Target, an OmpA-like domain-containing protein from Acetobacter: MAFHFVPQSDQLSSGQEGELDKIVRKRPNGPLVIRGFGDAASLSAQDQSDAVRLGLLRAKRLASELSKRGVPAPTITVRSDAFGTGAKVIVP

Starting binder, a nanobody of 116 residues: QVQLQESGGGLVQAGGSLRLSCVASGRTLSNWIMVWFRQAPGKERKFVAAIYEGITTYAESVKGRFTISRDNAKNTVHLQMNSLKPEDTAVYYCHSQALYSPEDYWGKGTQVTVSS

In silico complex, binder last:
Amino acid sequence: MAFHFVPQSDQLSSGQEGELDKIVRKRPNGPLVIRGFGDAASLSAQDQSDAVRLGLLRAKRLASELSKRGVPAPTITVRSDAFGTGAKVIVP
Amino acid sequence: QVQLQESGGGLVQAGGSLRLSCVASGRTLSNWIMVWFRQAPGKERKFVAAIYEGITTYAESVKGRFTISRDNAKNTVHLQMNSLKPEDTAVYYCHSQALYSPEDYWGKGTQVTVSS
């Protein structure tokens, strides 16, 4: 399931609470994999460095939102990718 | 002052393995993102792998062949590189980055050369 963020931010775009609720309803105890994507704009080292950080922050944001809704933190695996936008929650 | 020092590079034949280490000094970086980048001649530095609090990520080109790991007690990060290819030839840089600020540090790099 894909999630959207404010550009260059770890702030979730509004209106996605229903998608979070669907995940929790179907997988209240995990396991889940979250891939955060970092909006890398170029191949420069600075852009890739910033993007790895942003991807991690986005994945952690979604993990936090799922944990608040009762998904156990140890059942959530977080990953980051520099290229791409948003994040994905994946049922393994 | 904070310094990152890479080691473990060298010359290896295709199909071989190397293990890189990056030791941090001057600050404990246990809560920081530790990253490996690499730079082939004439090209930009490219992301290889990152680790943060046990969370790992890999560039698609190295996934399944490289493993990043971290020893917080020794303030050290490692990159185990298996099934090496000539395309992996590059200078490998260790990088550390704060999660919630733009503060970062770079190592000086270590050369890896994979012969066919």

The site lay mainly on a helical stretch of the target, from Ala45 to Arg61, and on strand residues Val78 to Ser80. The nanobody's framework met the early part of that stretch, around Ala45, Gln48 and Ser49. CDR1 and CDR3 converged on target Arg53, while CDR2 covered target Leu56 and Lys60 and reached the strand.

Residues are numbered sequentially along each chain, not by an antibody scheme. All structures and effects on binding described here came from computation, and none was measured. Each trial mutated the parent sequence, meaning the best design up to that point, and was compared with it.

## Trial 1: Q97W

The CDR3 mutation Q97W was predicted to impair binding. Binder Gln97 had donated a hydrogen bond to the backbone of target Ser49 and rested against Arg53. Tryptophan could not be placed with confidence, so its contacts were unknown, although its large, rigid ring may have been too bulky for the space. The parent sequence was kept.

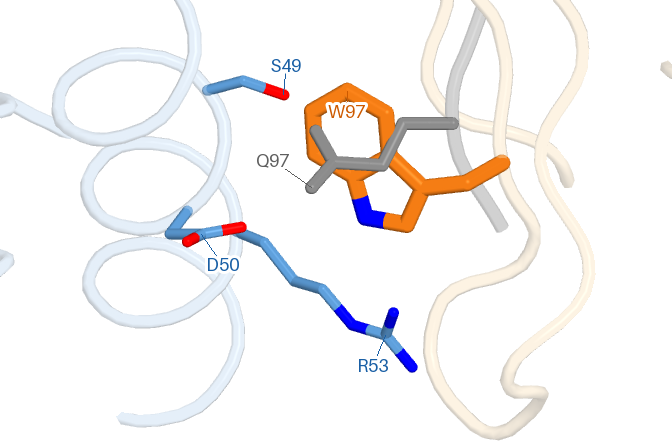
Q97W, with the old side chain in gray, the new one in orange and target Ser49, Asp50 and Arg53 in blue. Each close-up shows one of several predicted models, with close polar atoms joined by dashes; the discussion ignores those that don't recur across predictions.

## Trial 2: Y100R/D104N

Together, Y100R/D104N in CDR3 were predicted to improve binding. Binder Tyr100 had lain against target Leu57. Arginine preserved that contact and added a salt bridge to Asp10 in a target loop, while binder Leu99 gained a contact with target Leu56. Binder position 104 had no lasting contact with the target before or after. The new charge pair was a plausible source of the gain, but the mutations were not separated. Both entered the parent sequence.

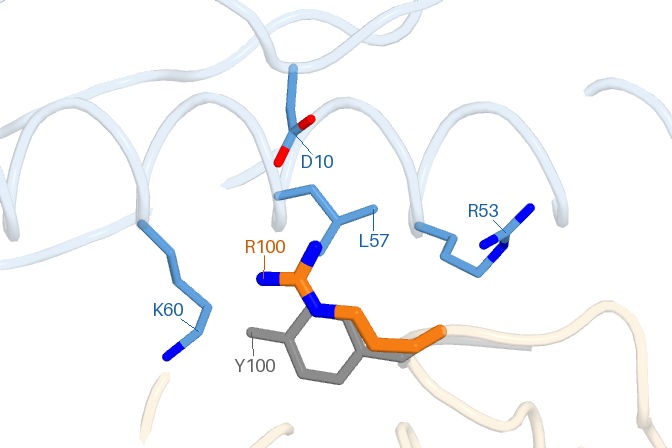
Y100R with target Asp10, Arg53, Leu57 and Lys60.

## Trial 3: T57L/S101E

Predicted binding was essentially unchanged by T57L/S101E. In CDR2, Thr57 had touched target Ser80 and hydrogen-bonded to its backbone. Leucine traded that bond for broader contact with target Leu56, Arg79 and Ser80. Binder residue 101 only grazed target Arg53, whether serine or glutamate. The two mutations could have been individually neutral or could have offset each other, and the pair was not adopted.

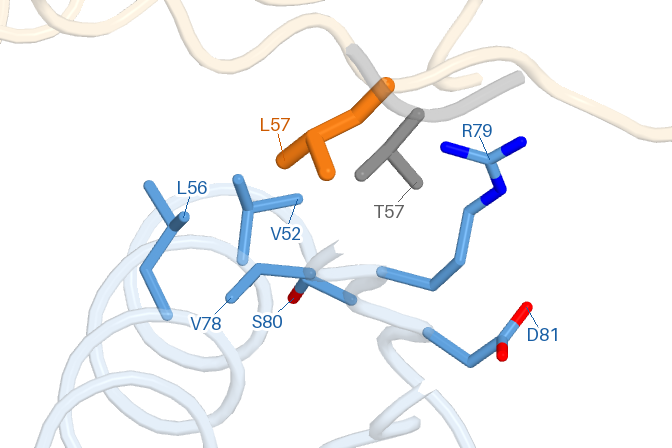
T57L with target residues including Leu56, Arg79 and Ser80.

## Trial 4: Y52T

Y52T, in CDR2, was predicted to impair binding. The binder's tyrosine had spanned target Leu56 and Lys60, whereas the shorter threonine reached only Leu56. Binder Leu99 also lost its contact with Leu56. Other binder residues gained contacts: Glu53 formed a salt bridge with target Lys60, Ile55 leaned against the same lysine, and Gln97 hydrogen-bonded to target Asp50. These apparently did not make up for the lost packing, and Tyr52 stayed.

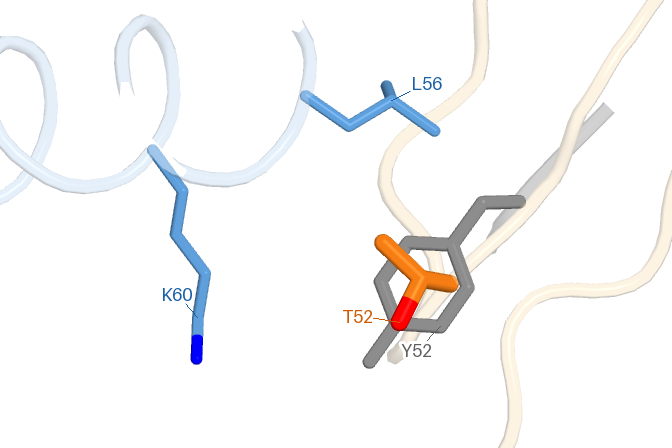
Y52T with target Leu56 and Lys60.

## Trial 5: Q97M

Methionine at position 97, Q97M, was predicted to improve binding. In the parent sequence, binder Gln97 had hydrogen-bonded to target Ser49 and lain along Arg53. Methionine gave up the bond and packed against both residues. Meanwhile, a backbone hydrogen bond to Arg53 passed from binder Leu99 to Ser101.

Unlike tryptophan, methionine is slender and flexible, which probably let it fit beside the nonpolar stem of the arginine. Met97 was carried forward.

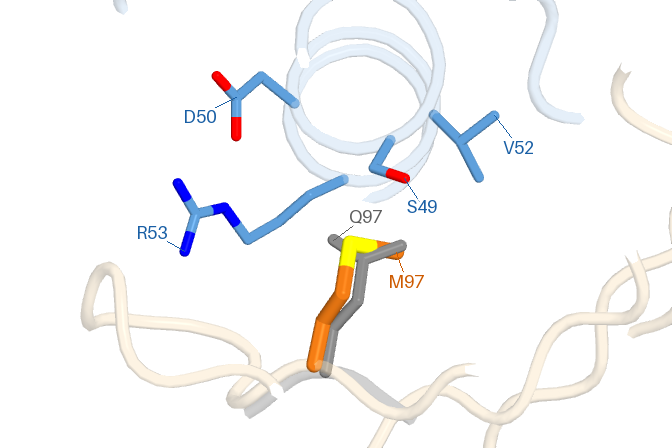
Q97M with target Ser49, Asp50, Val52 and Arg53.

## Trial 6: M34T/Y52Q

The combination M34T/Y52Q was predicted to improve binding. Binder Gln52 retained the tyrosine's contact with target Leu56 and formed a hydrogen bond to Lys60. Glutamine is longer than threonine and ends in an amide that can accept a bond from lysine, which may explain its better fit.

Residue 34, in CDR1, made no persistent target contact in either form, though an indirect effect could not be excluded. Both mutations were retained, despite the loss of framework hydrogen bonds from binder Glu44 to target Ser44 and from binder Arg45 and Phe47 to target Gln48.

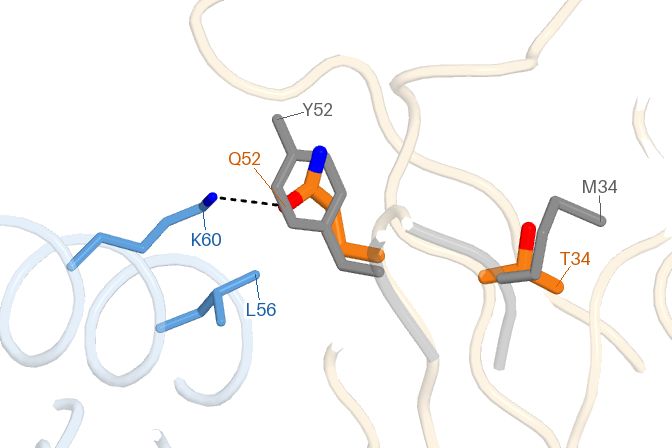
M34T/Y52Q with target Leu56 and Lys60.

## Trial 7: I33L

In CDR1, I33L was predicted to improve binding. Binder Ile33 had contacted target Arg53, and leucine reached Val52 as well. The two side chains are isomers, but leucine branches one carbon farther from the backbone. That shape probably fitted the helix surface more closely. Leu33 joined the parent sequence.

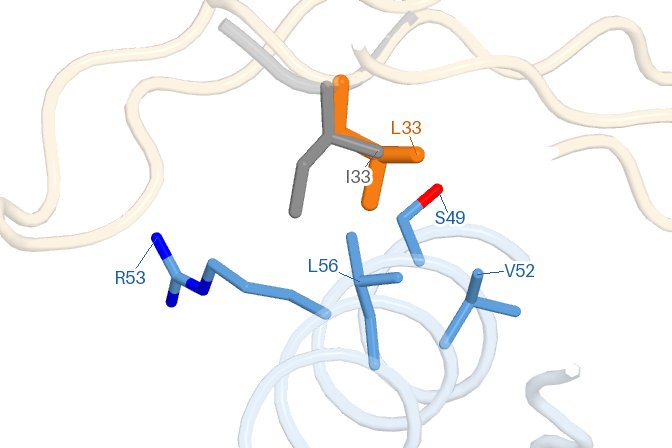
I33L with target Ser49, Val52, Arg53 and Leu56.

## Trial 8: E53L

The CDR2 mutation E53L was predicted to impair binding severely. Binder Glu53 had formed a salt bridge with target Lys60, which leucine scarcely reached. The hydrogen bond from binder Gln52 to that lysine vanished too, and binder Lys63 came close to the similarly charged target Arg79. One substitution thus removed both polar partners of Lys60, suggesting that the glutamate also helped position the lysine for Gln52. Glu53 was kept.

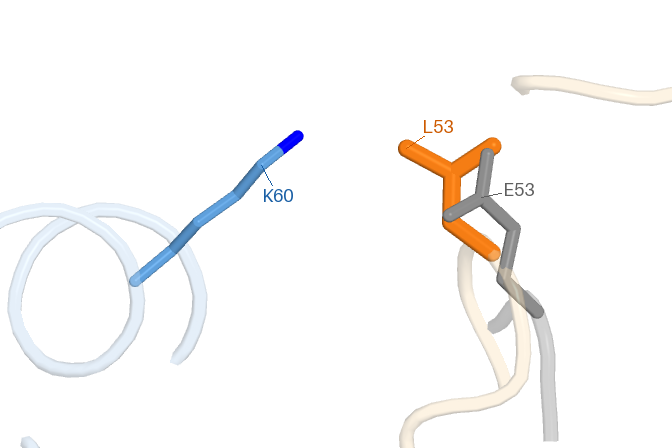
E53L with target Lys60.

## Trial 9: I55L/T56R

I55L/T56R, both in CDR2, were predicted to impair binding. Like the isoleucine it replaced, binder Leu55 touched target Leu56 and Val78, and it added Lys60. Binder Thr56 had been at the fringe of target Arg79, and arginine made only glancing contact with Val78 and Arg79. A positive charge near Arg79 may have been unfavorable, but the contacts did not clearly explain the outcome. Neither mutation was retained.

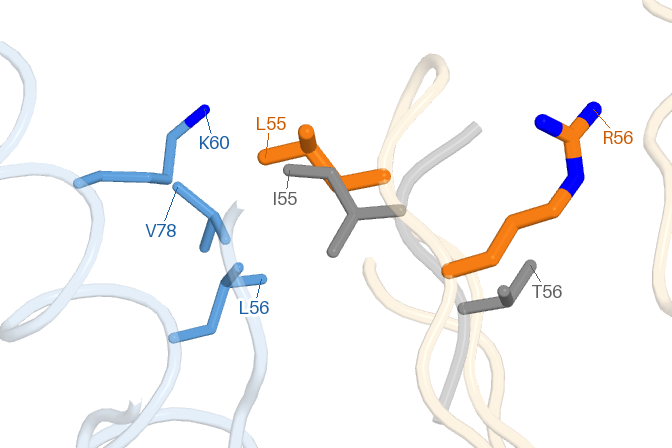
I55L/T56R with target Leu56, Lys60 and Val78.

## Trial 10: L33I/I55L

The pair L33I/I55L was predicted to impair binding greatly. Binder Ile33 still touched target Val52 and Arg53. Binder Leu55, however, left the hydrophobic patch of target Leu56 and Val78 and rested on Lys60 alone, and the salt bridge from binder Glu53 to that lysine was lost. This disturbance of CDR2 probably contributed, although the variant also reversed the favorable mutation of trial 7. The parent sequence stood.

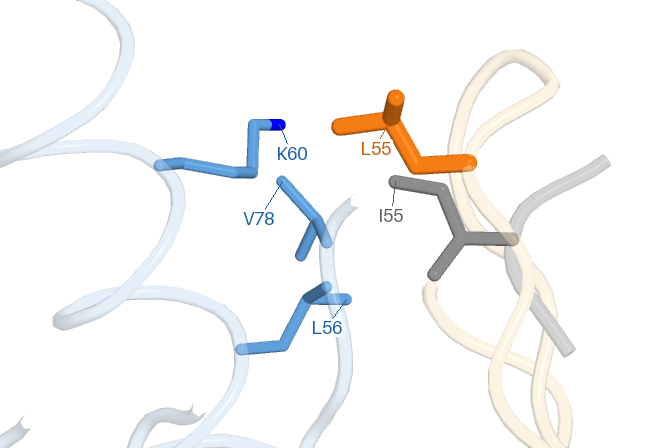
I55L with target Leu56, Lys60 and Val78.

## Trial 11: Q52D

Q52D was predicted to impair binding. Binder Asp52 kept the contact with target Leu56 and replaced the glutamine's hydrogen bond to Lys60 with a salt bridge. At the same time, binder Glu53 lost its own bridge to Lys60. The adjacent carboxylates seemed to compete for one lysine, leaving an extra negative charge with no extra charge pair. Gln52 remained.

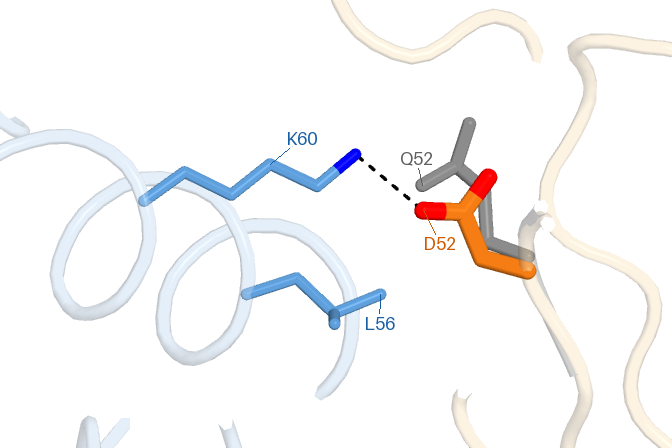
Q52D with target Leu56 and Lys60.

## Trial 12: Q52W/I55Y

Two aromatic substitutions, Q52W/I55Y, were predicted to impair binding sharply. Binder Trp52 lay against target Leu56 and Lys60 without the glutamine's hydrogen bond, and binder Tyr55 kept target Val78 but lost Leu56. The bridge from binder Glu53 to Lys60 broke, and binder Lys63 approached target Arg79. The rings may have crowded this part of CDR2, though neither could be blamed individually. Both were discarded.

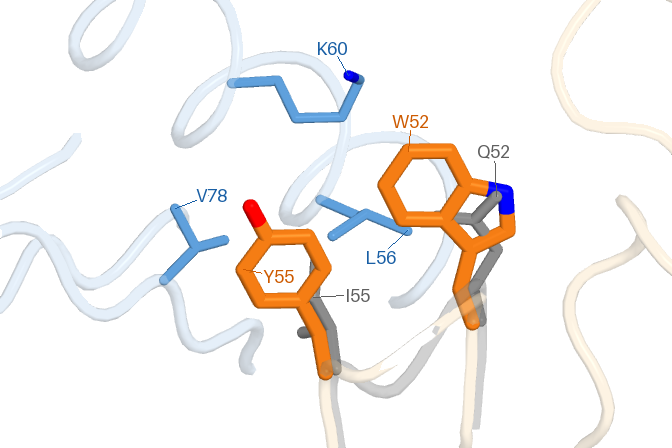
Q52W/I55Y with target Leu56, Lys60 and Val78.

## Trial 13: T57L

On its own, T57L was predicted to improve binding. The binder's threonine gave up its hydrogen bond to the backbone of target Ser80, and leucine settled against Arg79 and Ser80. Binder Trp106 gained a hydrogen bond to target Gln46, while binder Lys63 moved near target Arg79, a potential repulsion.

Broader packing on the strand apparently outweighed these costs. The neutral result of trial 3 could have reflected either the accompanying S101E or the different parent sequence. Leu57 was carried forward.

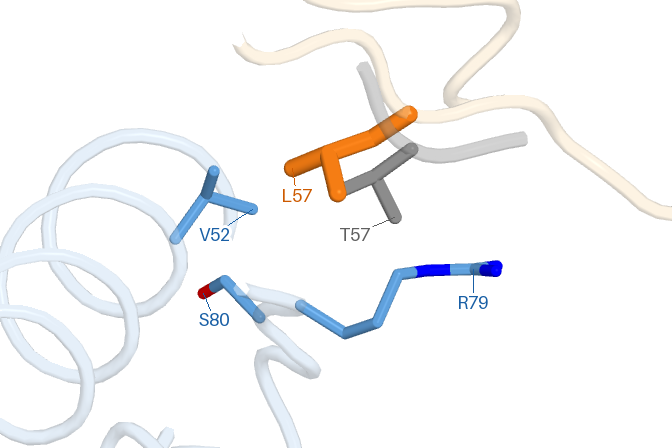
T57L with target Val52, Arg79 and Ser80.

## Trial 14: S101G

S101G, in CDR3, was predicted to leave binding about the same. Binder residue 101 hydrogen-bonded to target Arg53 through its backbone, which glycine did equally well, so the serine side chain appeared dispensable. New contacts of binder Met97 with target Asp50, and of binder Arg100 with target Leu57, brought no clear benefit. Ser101 was left in place.

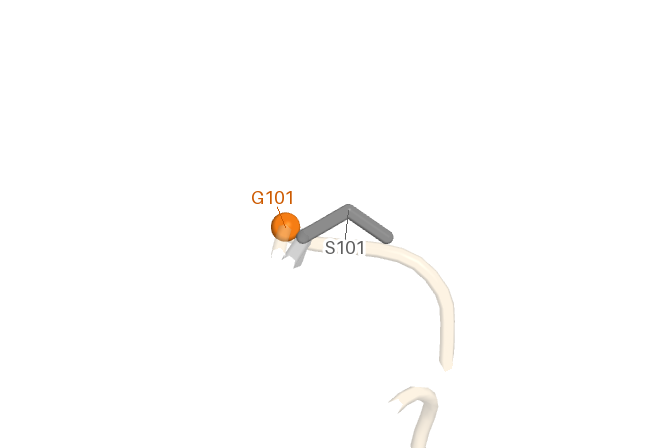
S101G, with no target residue near enough to be drawn.

## Trial 15: L57M/L99K

L57M/L99K was predicted to impair binding markedly. Binder Met57 kept target Ser80 but exchanged Arg79 for Val52 and Leu56, and binder Met97 gained a contact with target Asp50. In CDR3, Lys99 touched target Leu57 as the leucine had, but brought a positive charge close to target Lys60. Repulsion there was a likely cost, although the methionine's share was unknown. Both binder leucines were kept.

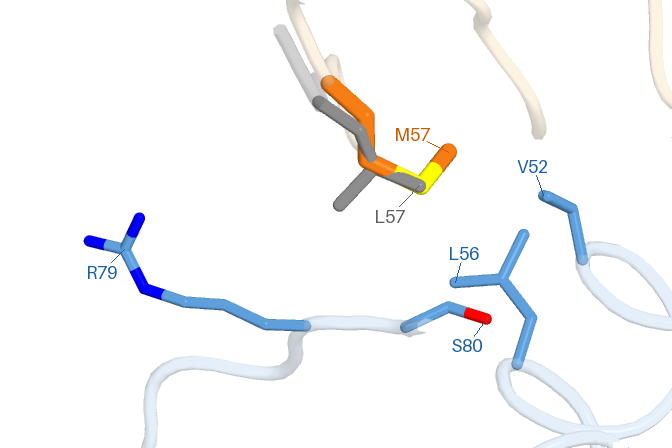
L57M with target Val52, Leu56, Arg79 and Ser80.

## Trial 16: L33I/R100Y

Restoring two starting residues with L33I/R100Y was predicted to impair binding. Binder Ile33 kept target Arg53 but lost Val52. Binder Tyr100 lay against target Leu57 and avoided the arginine's proximity to the positive target Arg61, but gave up the salt bridge to Asp10. The backbone hydrogen bond to target Arg53 shifted from binder Ser101 to Leu99. The result agreed with trials 2 and 7 without separating the two positions, and the parent sequence was unchanged.

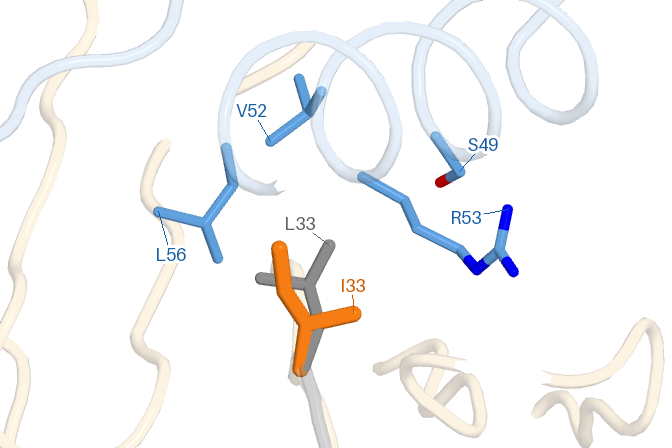
L33I with target Ser49, Val52, Arg53 and Leu56.

## The resulting design

The best design overall came from trial 13: QVQLQESGGGLVQAGGSLRLSCVASGRTLSNWLTVWFRQAPGKERKFVAAIQEGITLYAESVKGRFTISRDNAKNTVHLQMNSLKPEDTAVYYCHSMALRSPENYWGKGTQVTVSS

It carried I33L/M34T/Y52Q/T57L/Q97M/Y100R/D104N. Its interface was modelled with confidence, and it was predicted to bind far better than the starting nanobody.

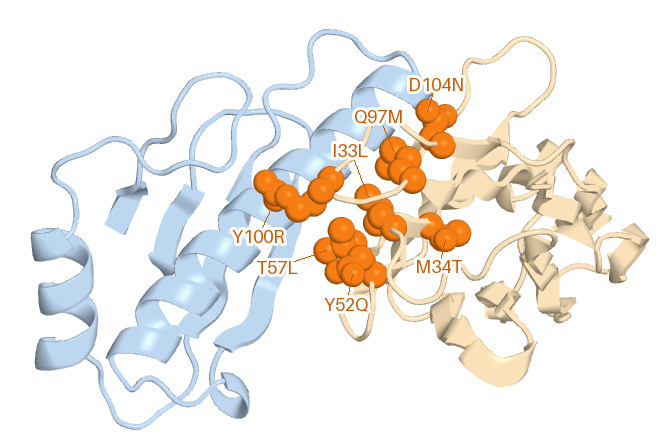
The whole final complex, with the target in pale blue, the binder in pale orange and the side chains that differ from the start as orange spheres.

## What the target wants from a binder

The predictions favored nonaromatic, hydrophobic side chains along the target's helix and strand: binder Leu33 against Val52 and Arg53, Met97 against Ser49 and Arg53, Ile55 against Leu56 and Val78, and Leu57 against Arg79 and Ser80. Binder Leu99 covered target Leu57. The framework residues Phe37, Arg45 and Trp106 surrounded target Ala45, and His95 hydrogen-bonded to Ser49, but these four were never varied.

The favored polar contacts centered on target Lys60, with one acidic partner, binder Glu53, and one neutral hydrogen-bond acceptor, Gln52. Every variant that broke this salt bridge was predicted to bind less well. Binder Arg100 supplied a second bridge to target Asp10, and the CDR3 backbone held target Arg53, with serine or glycine serving at position 101.

The predictions argued against tryptophan at binder position 97, threonine or aspartate at 52, and leucine at 53. With less certainty, because the mutations came in pairs, they also disfavored aromatic rings at both 52 and 55, leucine at 55, and added positive charge at 56 or 99, near the target's own Arg79 and Lys60.